Side-chain chemistry at an antibody interface with a DUF3343 protein

The target, a DUF3343 domain-containing protein from unclassified Bacillota: MERYLLVARSITHAQQMMKVLDRAGIRTRVLRASAELTGRGCGYTLEVAERNYAAAIRRLQDAQVEPVKIVRR

The starting antibody Fv: VH: EVQLVESGGGLVQPGGSLRLSCATSGFTFDDFPMSWVRQPPGKALEWLGFIEDDDDDYTTEYSASVKGRFSISRDNSQSILYLQMNTLRAEDSATYYCARGFYEGGGFLYWGQGTSVTVSS VL: DIVMTQSPSSLAVSAGEKVTMSCKSSQSLLDSDIQINLLAWYQQKPGQSPKLLIYWASIRNSGVPDRFTGSGSGTDFTLTINGVQAEDLAVYYCKQDLNGYTFGGGTKLELK

In silico complex, binder last:
Amino acid sequence: MERYLLVARSITHAQQMMKVLDRAGIRTRVLRASAELTGRGCGYTLEVAERNYAAAIRRLQDAQVEPVKIVRR
Amino acid sequence: EVQLVESGGGLVQPGGSLRLSCATSGFTFDDFPMSWVRQPPGKALEWLGFIEDDDDDYTTEYSASVKGRFSISRDNSQSILYLQMNTLRAEDSATYYCARGFYEGGGFLYWGQGTSVTVSS
Amino acid sequence: DIVMTQSPSSLAVSAGEKVTMSCKSSQSLLDSDIQINLLAWYQQKPGQSPKLLIYWASIRNSGVPDRFTGSGSGTDFTLTINGVQAEDLAVYYCKQDLNGYTFGGGTKLELK
């Protein structure tokens, strides 16, 4: 079962993405991102299921609150 | 628009049973855990339990106050959440709410209007 | 189980006053994996369903006025209303989201 991690710039950016996706009825889970994942200090990601990924990205693009990096798992 | 509507409340005798329903719309029901919360007249809110989404195999968790007497189930094809209440007692008299979380099951952002249950002889 | 204790049980204030109310948990609510305090605040007006005010201890839900501020960490949390208005008359509940869910006993806010 594949998951996508939407890497946020900050906790505020993660909250903004979370609000957009909740309004669209898309479930997310907040995870702390490792330094390896972000390429810097610890940060935050939103996990979305593969089935919701395309819709999630479209909604975030429309709201101009796009993730800084996307990691597939 | 997310909507939650409880139904099935009423008057029931001690020792009786009752099943409550929560009709949902406006979100992908299968993807979300759901909770039941009650409130006796003039008293505090009490979380009763939840049922997980499909990805977590619909596992349930209950508060100690109702474990063994109440069970939570869901019909994902109809987007309906259920609360089966057995062996009812006077102290189970309350308004019953269904609620959907915002993050990791918590932060109950959406609530129904509630349905009233009165357990009285 | 995590016990949630709210104080005071009720208080009366005049419009425009600053109000603070306390919520204490028997265990730290800091989620070690995400480093977030999993504490929410709810407002319940008479005859209405509860409404989410604050999540993650300090984040206002969309549409919640700036006069509402959540603060605290670990086991000690505070809800502050800066300049109470008549529409704020309600019972306020905190809830822990770390291990199951537990509401506090509530704080009733009344207008003098």
């Amino acid at each position: 079962m594949e998951r996508y991690l939407l890497v946020a710039r900050s906790i505020t950016h993660a909250q903004q993405m979370m609000k957009v996706l909740d309004r669209a009825g898309i479930r997310t889970r907040v995870l702390r991102a490792s330094a390896e994942l972000t390429g810097r200090g610890c940060g935050y990601t939103l996990e979305v299921a593969e089935r919701n990924y395309a819709a999630a990205i479209r909604r975030l693009q429309d709201a101009q609150v796009e993730p800084v990096k996307i990691v597939r798992r | 628009e997310v909507q939650l509507v409880e139904s099935g409340g009423g008057l029931v005798q001690p020792g009786g049973s009752l099943r409550l329903s929560c009709a949902t719309s406006g979100f992908t029901f299968d993807d979300f855990p759901m909770s039941w919360v009650r409130q006796p007249p003039g008293k505090a809110l009490e979380w009763l339990g939840f049922i997980e989404d499909d990805d977590d195999d619909y596992t349930t968790e209950y508060s100690a106050s109702v474990k063994g007497r109440f069970s939570i189930s869901r019909d994902n094809s109809q987007s309906i959440l259920y609360l089966q209440m057995n062996t009812l007692r006077a102290e189970d008299s309350a308004t019953y709410y269904c609620a959907r979380g915002f993050y990791e099951g918590g932060g109950f952002l959406y609530w129904g209007q509630g349905t009233s249950v009165t357990v009285s002889s | 189980d995590i016990v949630m204790t709210q104080s005071p049980s009720s208080l009366a204030v005049s419009a425009g006053e600053k109000v603070t109310m306390s919520c204490k948990s028997s265990q730290s609510l800091l989620d070690s994996d995400i480093q977030i305090n999993l504490l929410a605040w709810y407002q319940q007006k008479p005859g209405q369903s509860p409404k989410l005010l604050i999540y993650w201890a300090s984040i206002r839900n969309s549409g919640v006025p700036d006069r509402f501020t959540g603060s605290g960490s670990g086991t000690d949390f505070t809800l502050t209303i800066n300049g109470v208005q008549a529409e704020d008359l309600a019972v306020y509940y905190c809830k822990q989201d770390l291990n199951g869910y537990t509401f506090g006993g509530g704080t009733k806010l009344e207008l003098k």

Numbering is sequential along each chain. H: and L: mark the binder's heavy and light chains, and target residues have no prefix. All structures and outcomes were computed, so experiments might show different effects.

The site included a helix bearing I11, Q15, M18, K19 and D22, a loop from G25 to R27, and nearby strands. Initially, heavy-chain aspartates paired with R3, R27, R29 and R51, CDR-H3 met D22, and L:W56 lay against I11, Q15, M18 and V30. Each mutant was made from, and compared with, the best design so far, called the parent.

1. H:D31S was, by prediction, probably a worse binder than the parent. In CDR-H1, the aspartate had formed a salt bridge with R51 and hydrogen bonds to N52 and, through its backbone, R27. The mutant could not be placed reliably. Serine is uncharged, so losing the R51 pairing was a plausible cause.

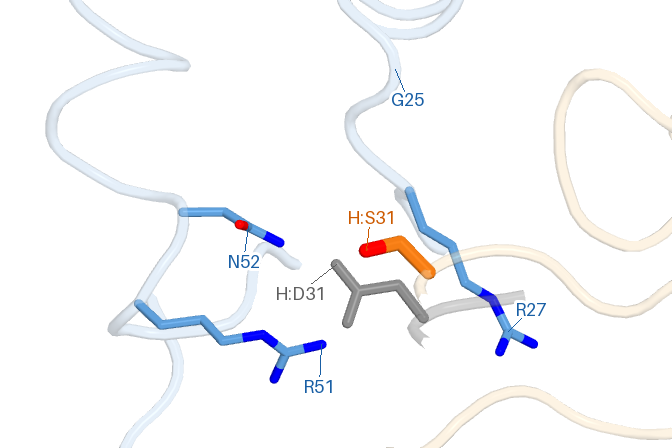
H:D31S near R27, R51 and N52, with the old side chain gray, the new one orange and target residues blue. The close-ups each come from a single predicted structure, whose polar contacts are dashed; some don't hold up in repeat predictions, and the text doesn't count them.

2. For H:T28P + H:P33A + H:E104L + H:Y110V, the predicted outcome was a large loss. H:P33 had rested against R27 and H:Y110 had hydrogen-bonded to D22, while the other two were marginal contacts. Valine cannot supply tyrosine's hydroxyl, but with no trustworthy pose, no single substitution could be blamed.

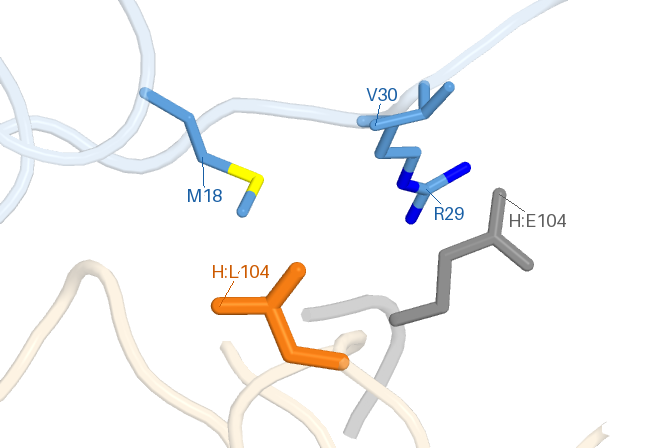
H:E104L beside M18, R29 and V30, with the mutant laid onto the parent's pose.

3. With H:D31Y + H:F32K + L:Y55V + L:I59N, the binder was expected to rank far below the parent. H:F32 had covered G25 and R27, L:I59 had touched Q15, and framework L:Y55 had grazed Q15 and K19. The new binding mode was uncertain. Removing the acid at H:31 while adding lysine near R27 may have spoiled the charge match.

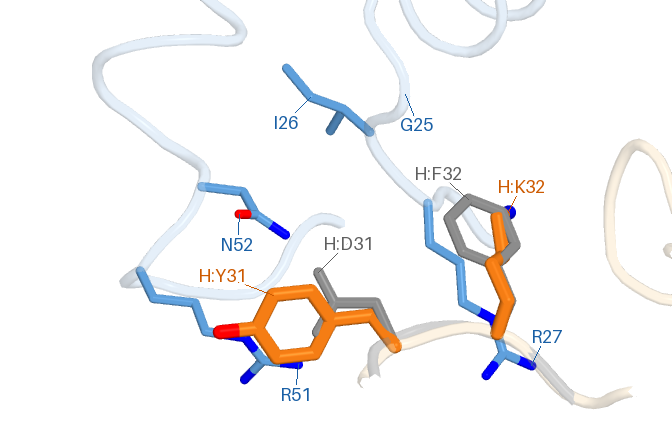
H:F32K and H:D31Y near G25, R27, R51 and N52, superposed on the parent's pose.

4. Modelling placed H:D55E + H:R100K below the parent. H:D55 in CDR-H2 had bridged R3 and R51, and H:R100 in CDR-H3 had paired with D22. Both charges were preserved, yet no dependable pose emerged, suggesting that reach or shape mattered at one or both positions.

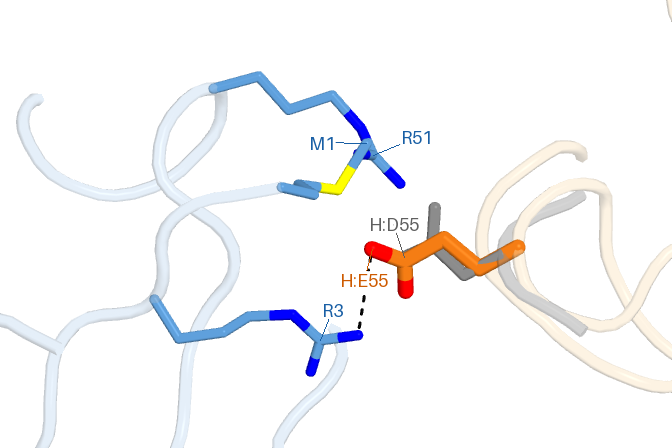
H:D55E with target M1, R3 and R51.

5. The binder bearing H:F32W was predicted to engage the target less tightly than the parent. Phenylalanine had fitted against the loop at G25 and R27. The mutant's placement was unresolved, but the larger indole may have been hard to accommodate so near the target backbone.

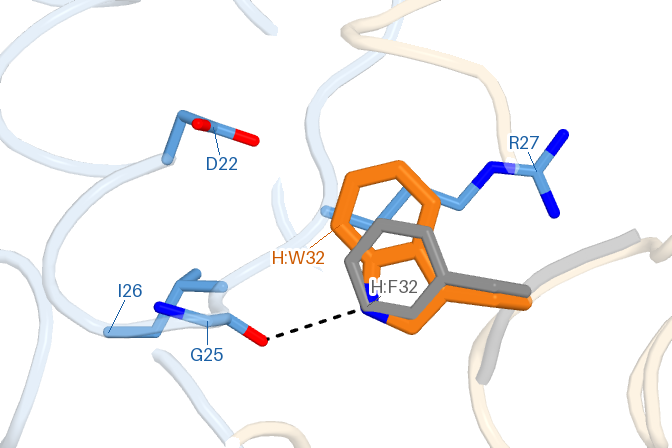
H:F32W beside D22, G25, I26 and R27.

6. Calculations indicated that H:D53S + L:N61E favored complex formation, and this mutant became the parent. At H:53, a salt bridge to R27 became a hydrogen bond, while H:E52 and H:D56 took up salt bridges with that arginine. In CDR-L2, glutamate paired with K19, where asparagine had made no stable contact. L:I34 also gained V30. The pair may have spread negative charge more usefully, though neither substitution was tested alone.

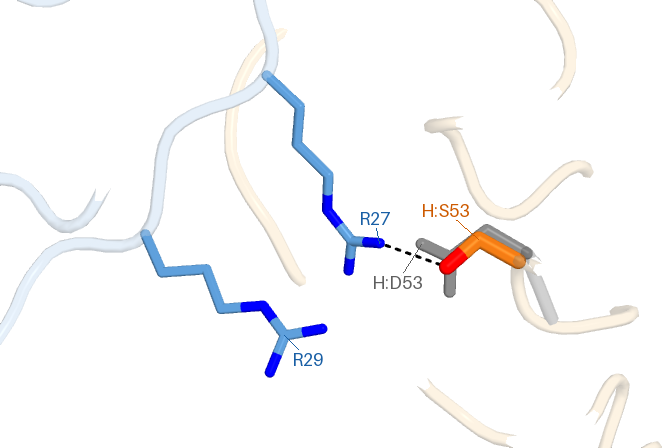
H:D53S with target R27 and R29.

7. H:F102A was modelled as probably a worse binder. The CDR-H3 ring had lain against K19 and D22, whereas alanine only brushed D22. H:Y103 gained contact there, but H:Y110 lost its hydrogen bond to D22. Even charged helix residues offer methylene groups to cover, and alanine was presumably too small to do so.

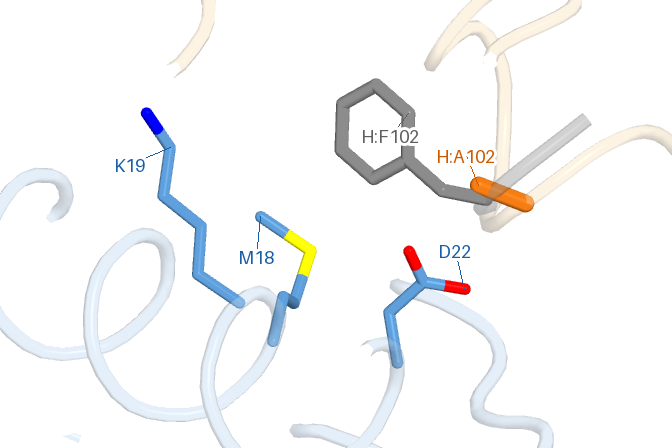
H:F102A facing M18, K19 and D22.

8. The computed outcome for H:T28N + H:D56Y was a gain, and both were carried forward. Threonine had merely grazed G25, but asparagine hydrogen-bonded to its backbone. Tyrosine gave up the aspartate's salt bridges with R27 and R29 and leaned against R27, while H:D55 gained contact with M1. Aromatic rings suit arginine's flat guanidinium group, but either substitution could have supplied the benefit.

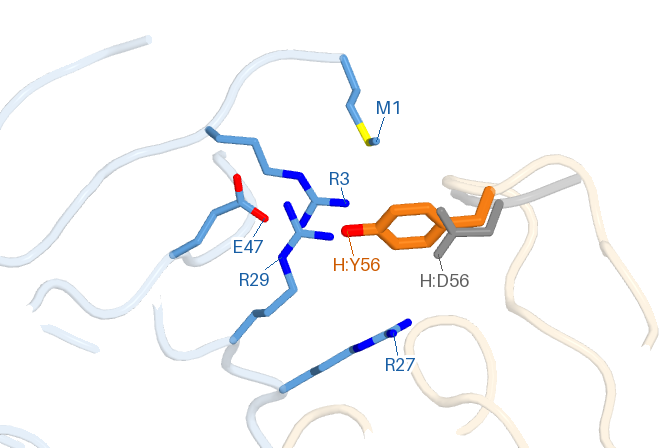
H:D56Y among M1, R3, R27, R29 and E47.

9. With H:E104R, the binder was predicted to rank below the parent. By now this CDR-H3 glutamate formed a salt bridge with R27 and lay along R29. Arginine kept only a glancing contact with V30. H:Y103 gained R29, but the H:Y110 hydrogen bond to D22 disappeared. Repulsion from the target arginines was a likely explanation.

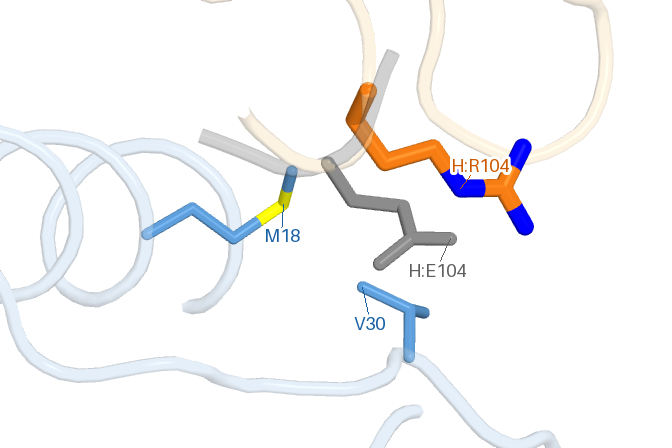
H:E104R near M18 and V30, with the old binder laid onto the new pose.

10. The calculations put H:E104D above the parent, which it replaced. Like glutamate, aspartate paired with R27 and rested against R29, so the contacts did not explain the gain. A shorter side chain may lose less freedom on binding. Together with the arginine mutant, this suggested a preference for a compact acid.

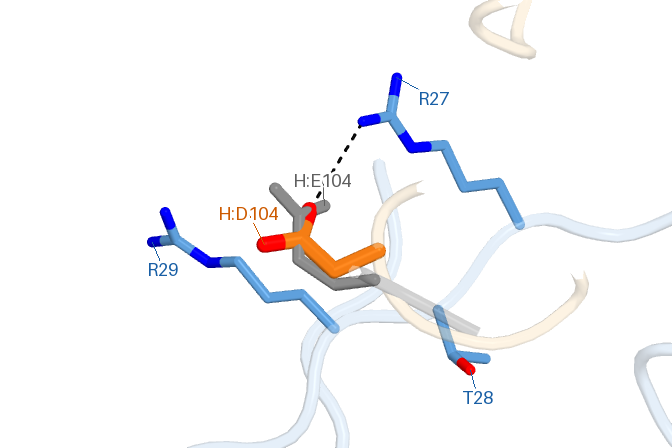
H:E104D beside R27, T28 and R29 of the target.

11. The binder bearing L:Q35E was expected to engage the target about as tightly as the parent, and was not kept. In CDR-L1, glutamine had skimmed R32 and Y44, and glutamate formed a salt bridge with R32. The cost of stripping water from both charges may have cancelled their attraction.

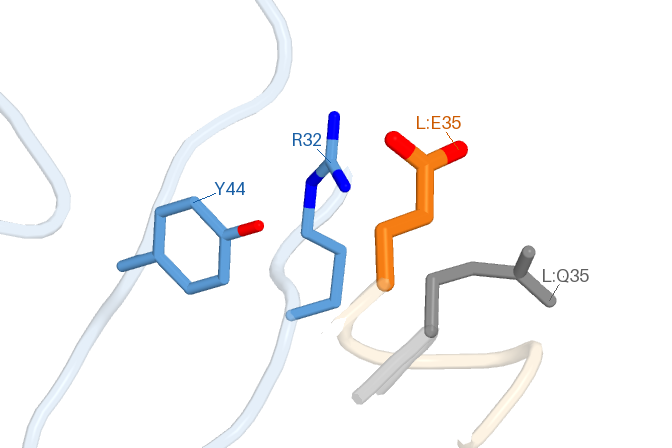
L:Q35E with target R32 and Y44.

12. Calculations indicated that H:Y56W + H:R100Y + H:F102D + L:I59P strongly disfavored complex formation. In this parent, H:Y56 and L:I59 touched the target only lightly, but H:R100 paired with D22 and H:F102 covered M18, K19 and D22. No credible pose was found. Removing the positive partner of D22 and adding an acid nearby may have been especially costly.

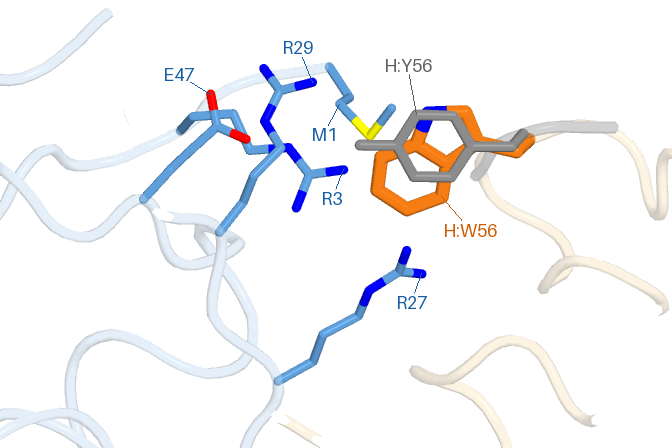
H:Y56W near R3, R27, R29 and E47, with the mutant overlaid on the parent's pose.

13. H:F27S + H:Y56E + L:D33P + L:E61D was probably, by the model, a far worse binder. H:E56 gained a salt bridge with R29, L:D61 kept the one with K19, and L:P33 remained marginal at R32. However, H:27 lost its light touch on G25, and the backbone hydrogen bond between H:N28 and G25 vanished. H:F27 may have supported the shape of CDR-H1, although its effect was not isolated.

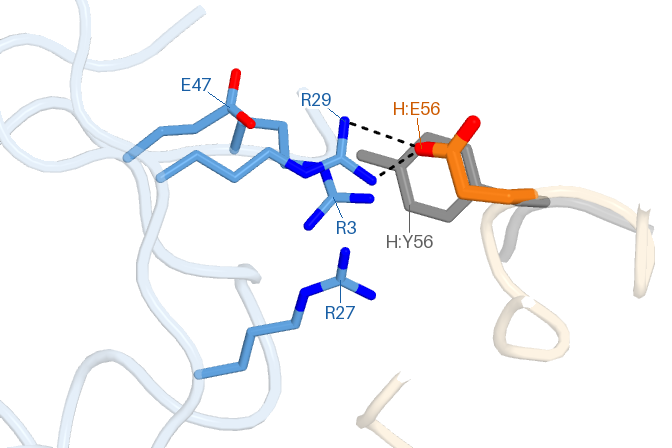
H:Y56E among R3, R27, R29 and E47.

14. For H:N28Y + H:Y56F + L:I34V + L:S62V, the predicted result was a loss. H:F56 settled against R27 and R29, and L:V34 added contact with R32 and Y44 while retaining L31 and the backbone hydrogen bond to Y44. L:62 stayed peripheral. H:Y28 lost asparagine's hydrogen bonds to G25, which may have outweighed the added packing.

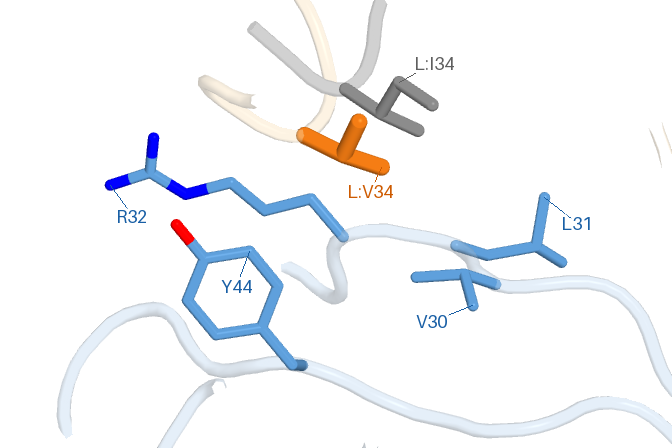
L:I34V against V30, L31, R32 and Y44.

15. With H:F32H + H:S53Y + H:L109H + L:Q35E, the binder was expected to fall far below the parent. H:F32 had covered G25 through R27, and the other three had made only light contacts. The pose was unreliable. Since L:Q35E alone had been neutral, suspicion fell on the heavy chain, perhaps a polar ring at H:32 or crowding near R27 from H:Y53.

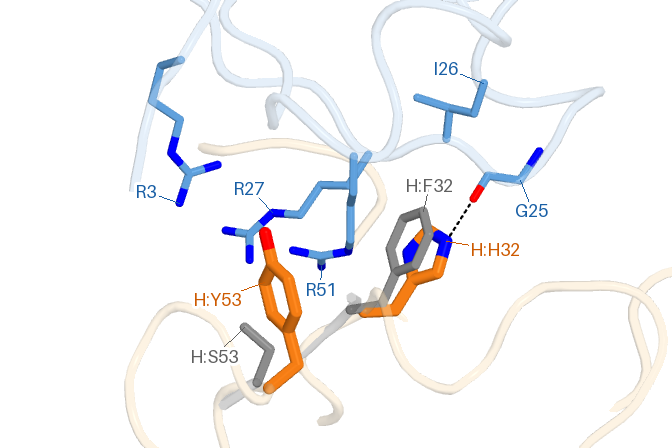
H:F32H and H:S53Y near R3, G25, I26, R27 and R51.

16. Modelling ranked H:F102L + L:L29V + L:D33E + L:Q35E above the parent, and all were kept. H:L102 lost M18 but still covered K19 and D22, consistent with a need for nonpolar bulk rather than a ring. L:E35 paired with R32, L:E33 only brushed it, and L:29 remained off the interface. Elsewhere, L:Y55 closed onto Q15 and M18, and H:Y56 onto R29. The gain could not be assigned to one substitution.

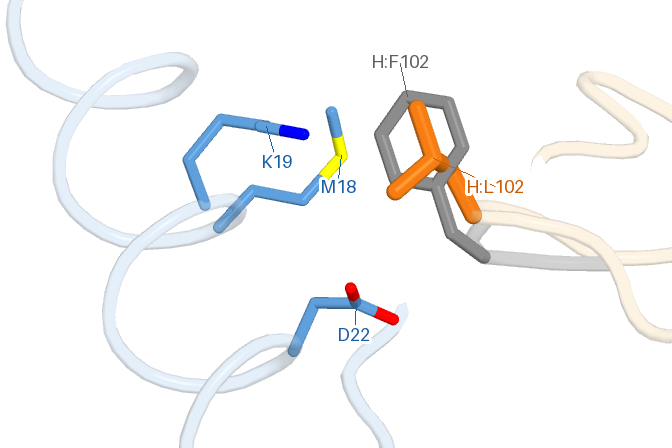
H:F102L facing M18, K19 and D22.

That mutant was the best overall, with a confidently modelled interface and a predicted rank far above the start. It carried H:T28N + H:D53S + H:D56Y + H:F102L + H:E104D + L:L29V + L:D33E + L:Q35E + L:N61E.

Its sequence: VH: EVQLVESGGGLVQPGGSLRLSCATSGFNFDDFPMSWVRQPPGKALEWLGFIESDDYDYTTEYSASVKGRFSISRDNSQSILYLQMNTLRAEDSATYYCARGLYDGGGFLYWGQGTSVTVSS VL: DIVMTQSPSSLAVSAGEKVTMSCKSSQSVLDSEIEINLLAWYQQKPGQSPKLLIYWASIRESGVPDRFTGSGSGTDFTLTINGVQAEDLAVYYCKQDLNGYTFGGGTKLELK

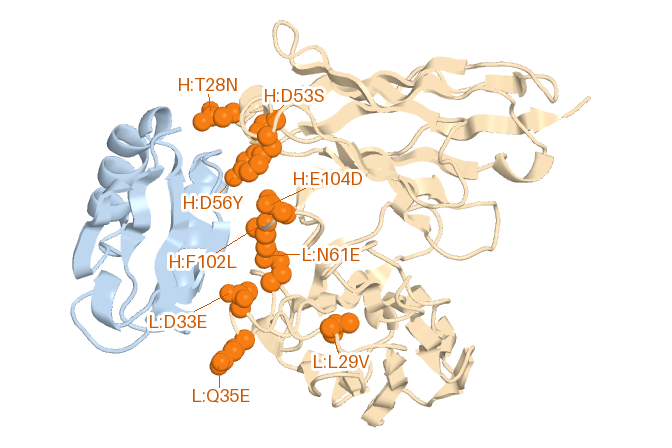
The final complex, with the target pale blue, the binder pale orange and side chains changed from the start as orange spheres.

The predictions favored well-placed acids against this arginine-rich surface: aspartates at H:31 and H:55 for R51, and H:E52 and H:D104 for R27, the latter also reaching R29. D22 was served by H:R100 and the H:Y110 hydroxyl. The target loop suited phenylalanine at H:32, and the helix a substantial nonpolar residue at H:102. H:N28 at the G25 backbone, H:S53, H:Y56 against the arginines and L:E61 at K19 were favored in combinations. L:Y55 and L:W56 covered the helix and L:I34 held the strands, though none was varied alone.

The predictions argued against positive charge at H:104, serine at H:31, tryptophan at H:32 and alanine at H:102. They also cautioned against disturbing the contacts to G25 and D22, and against assuming that an extra salt bridge must help.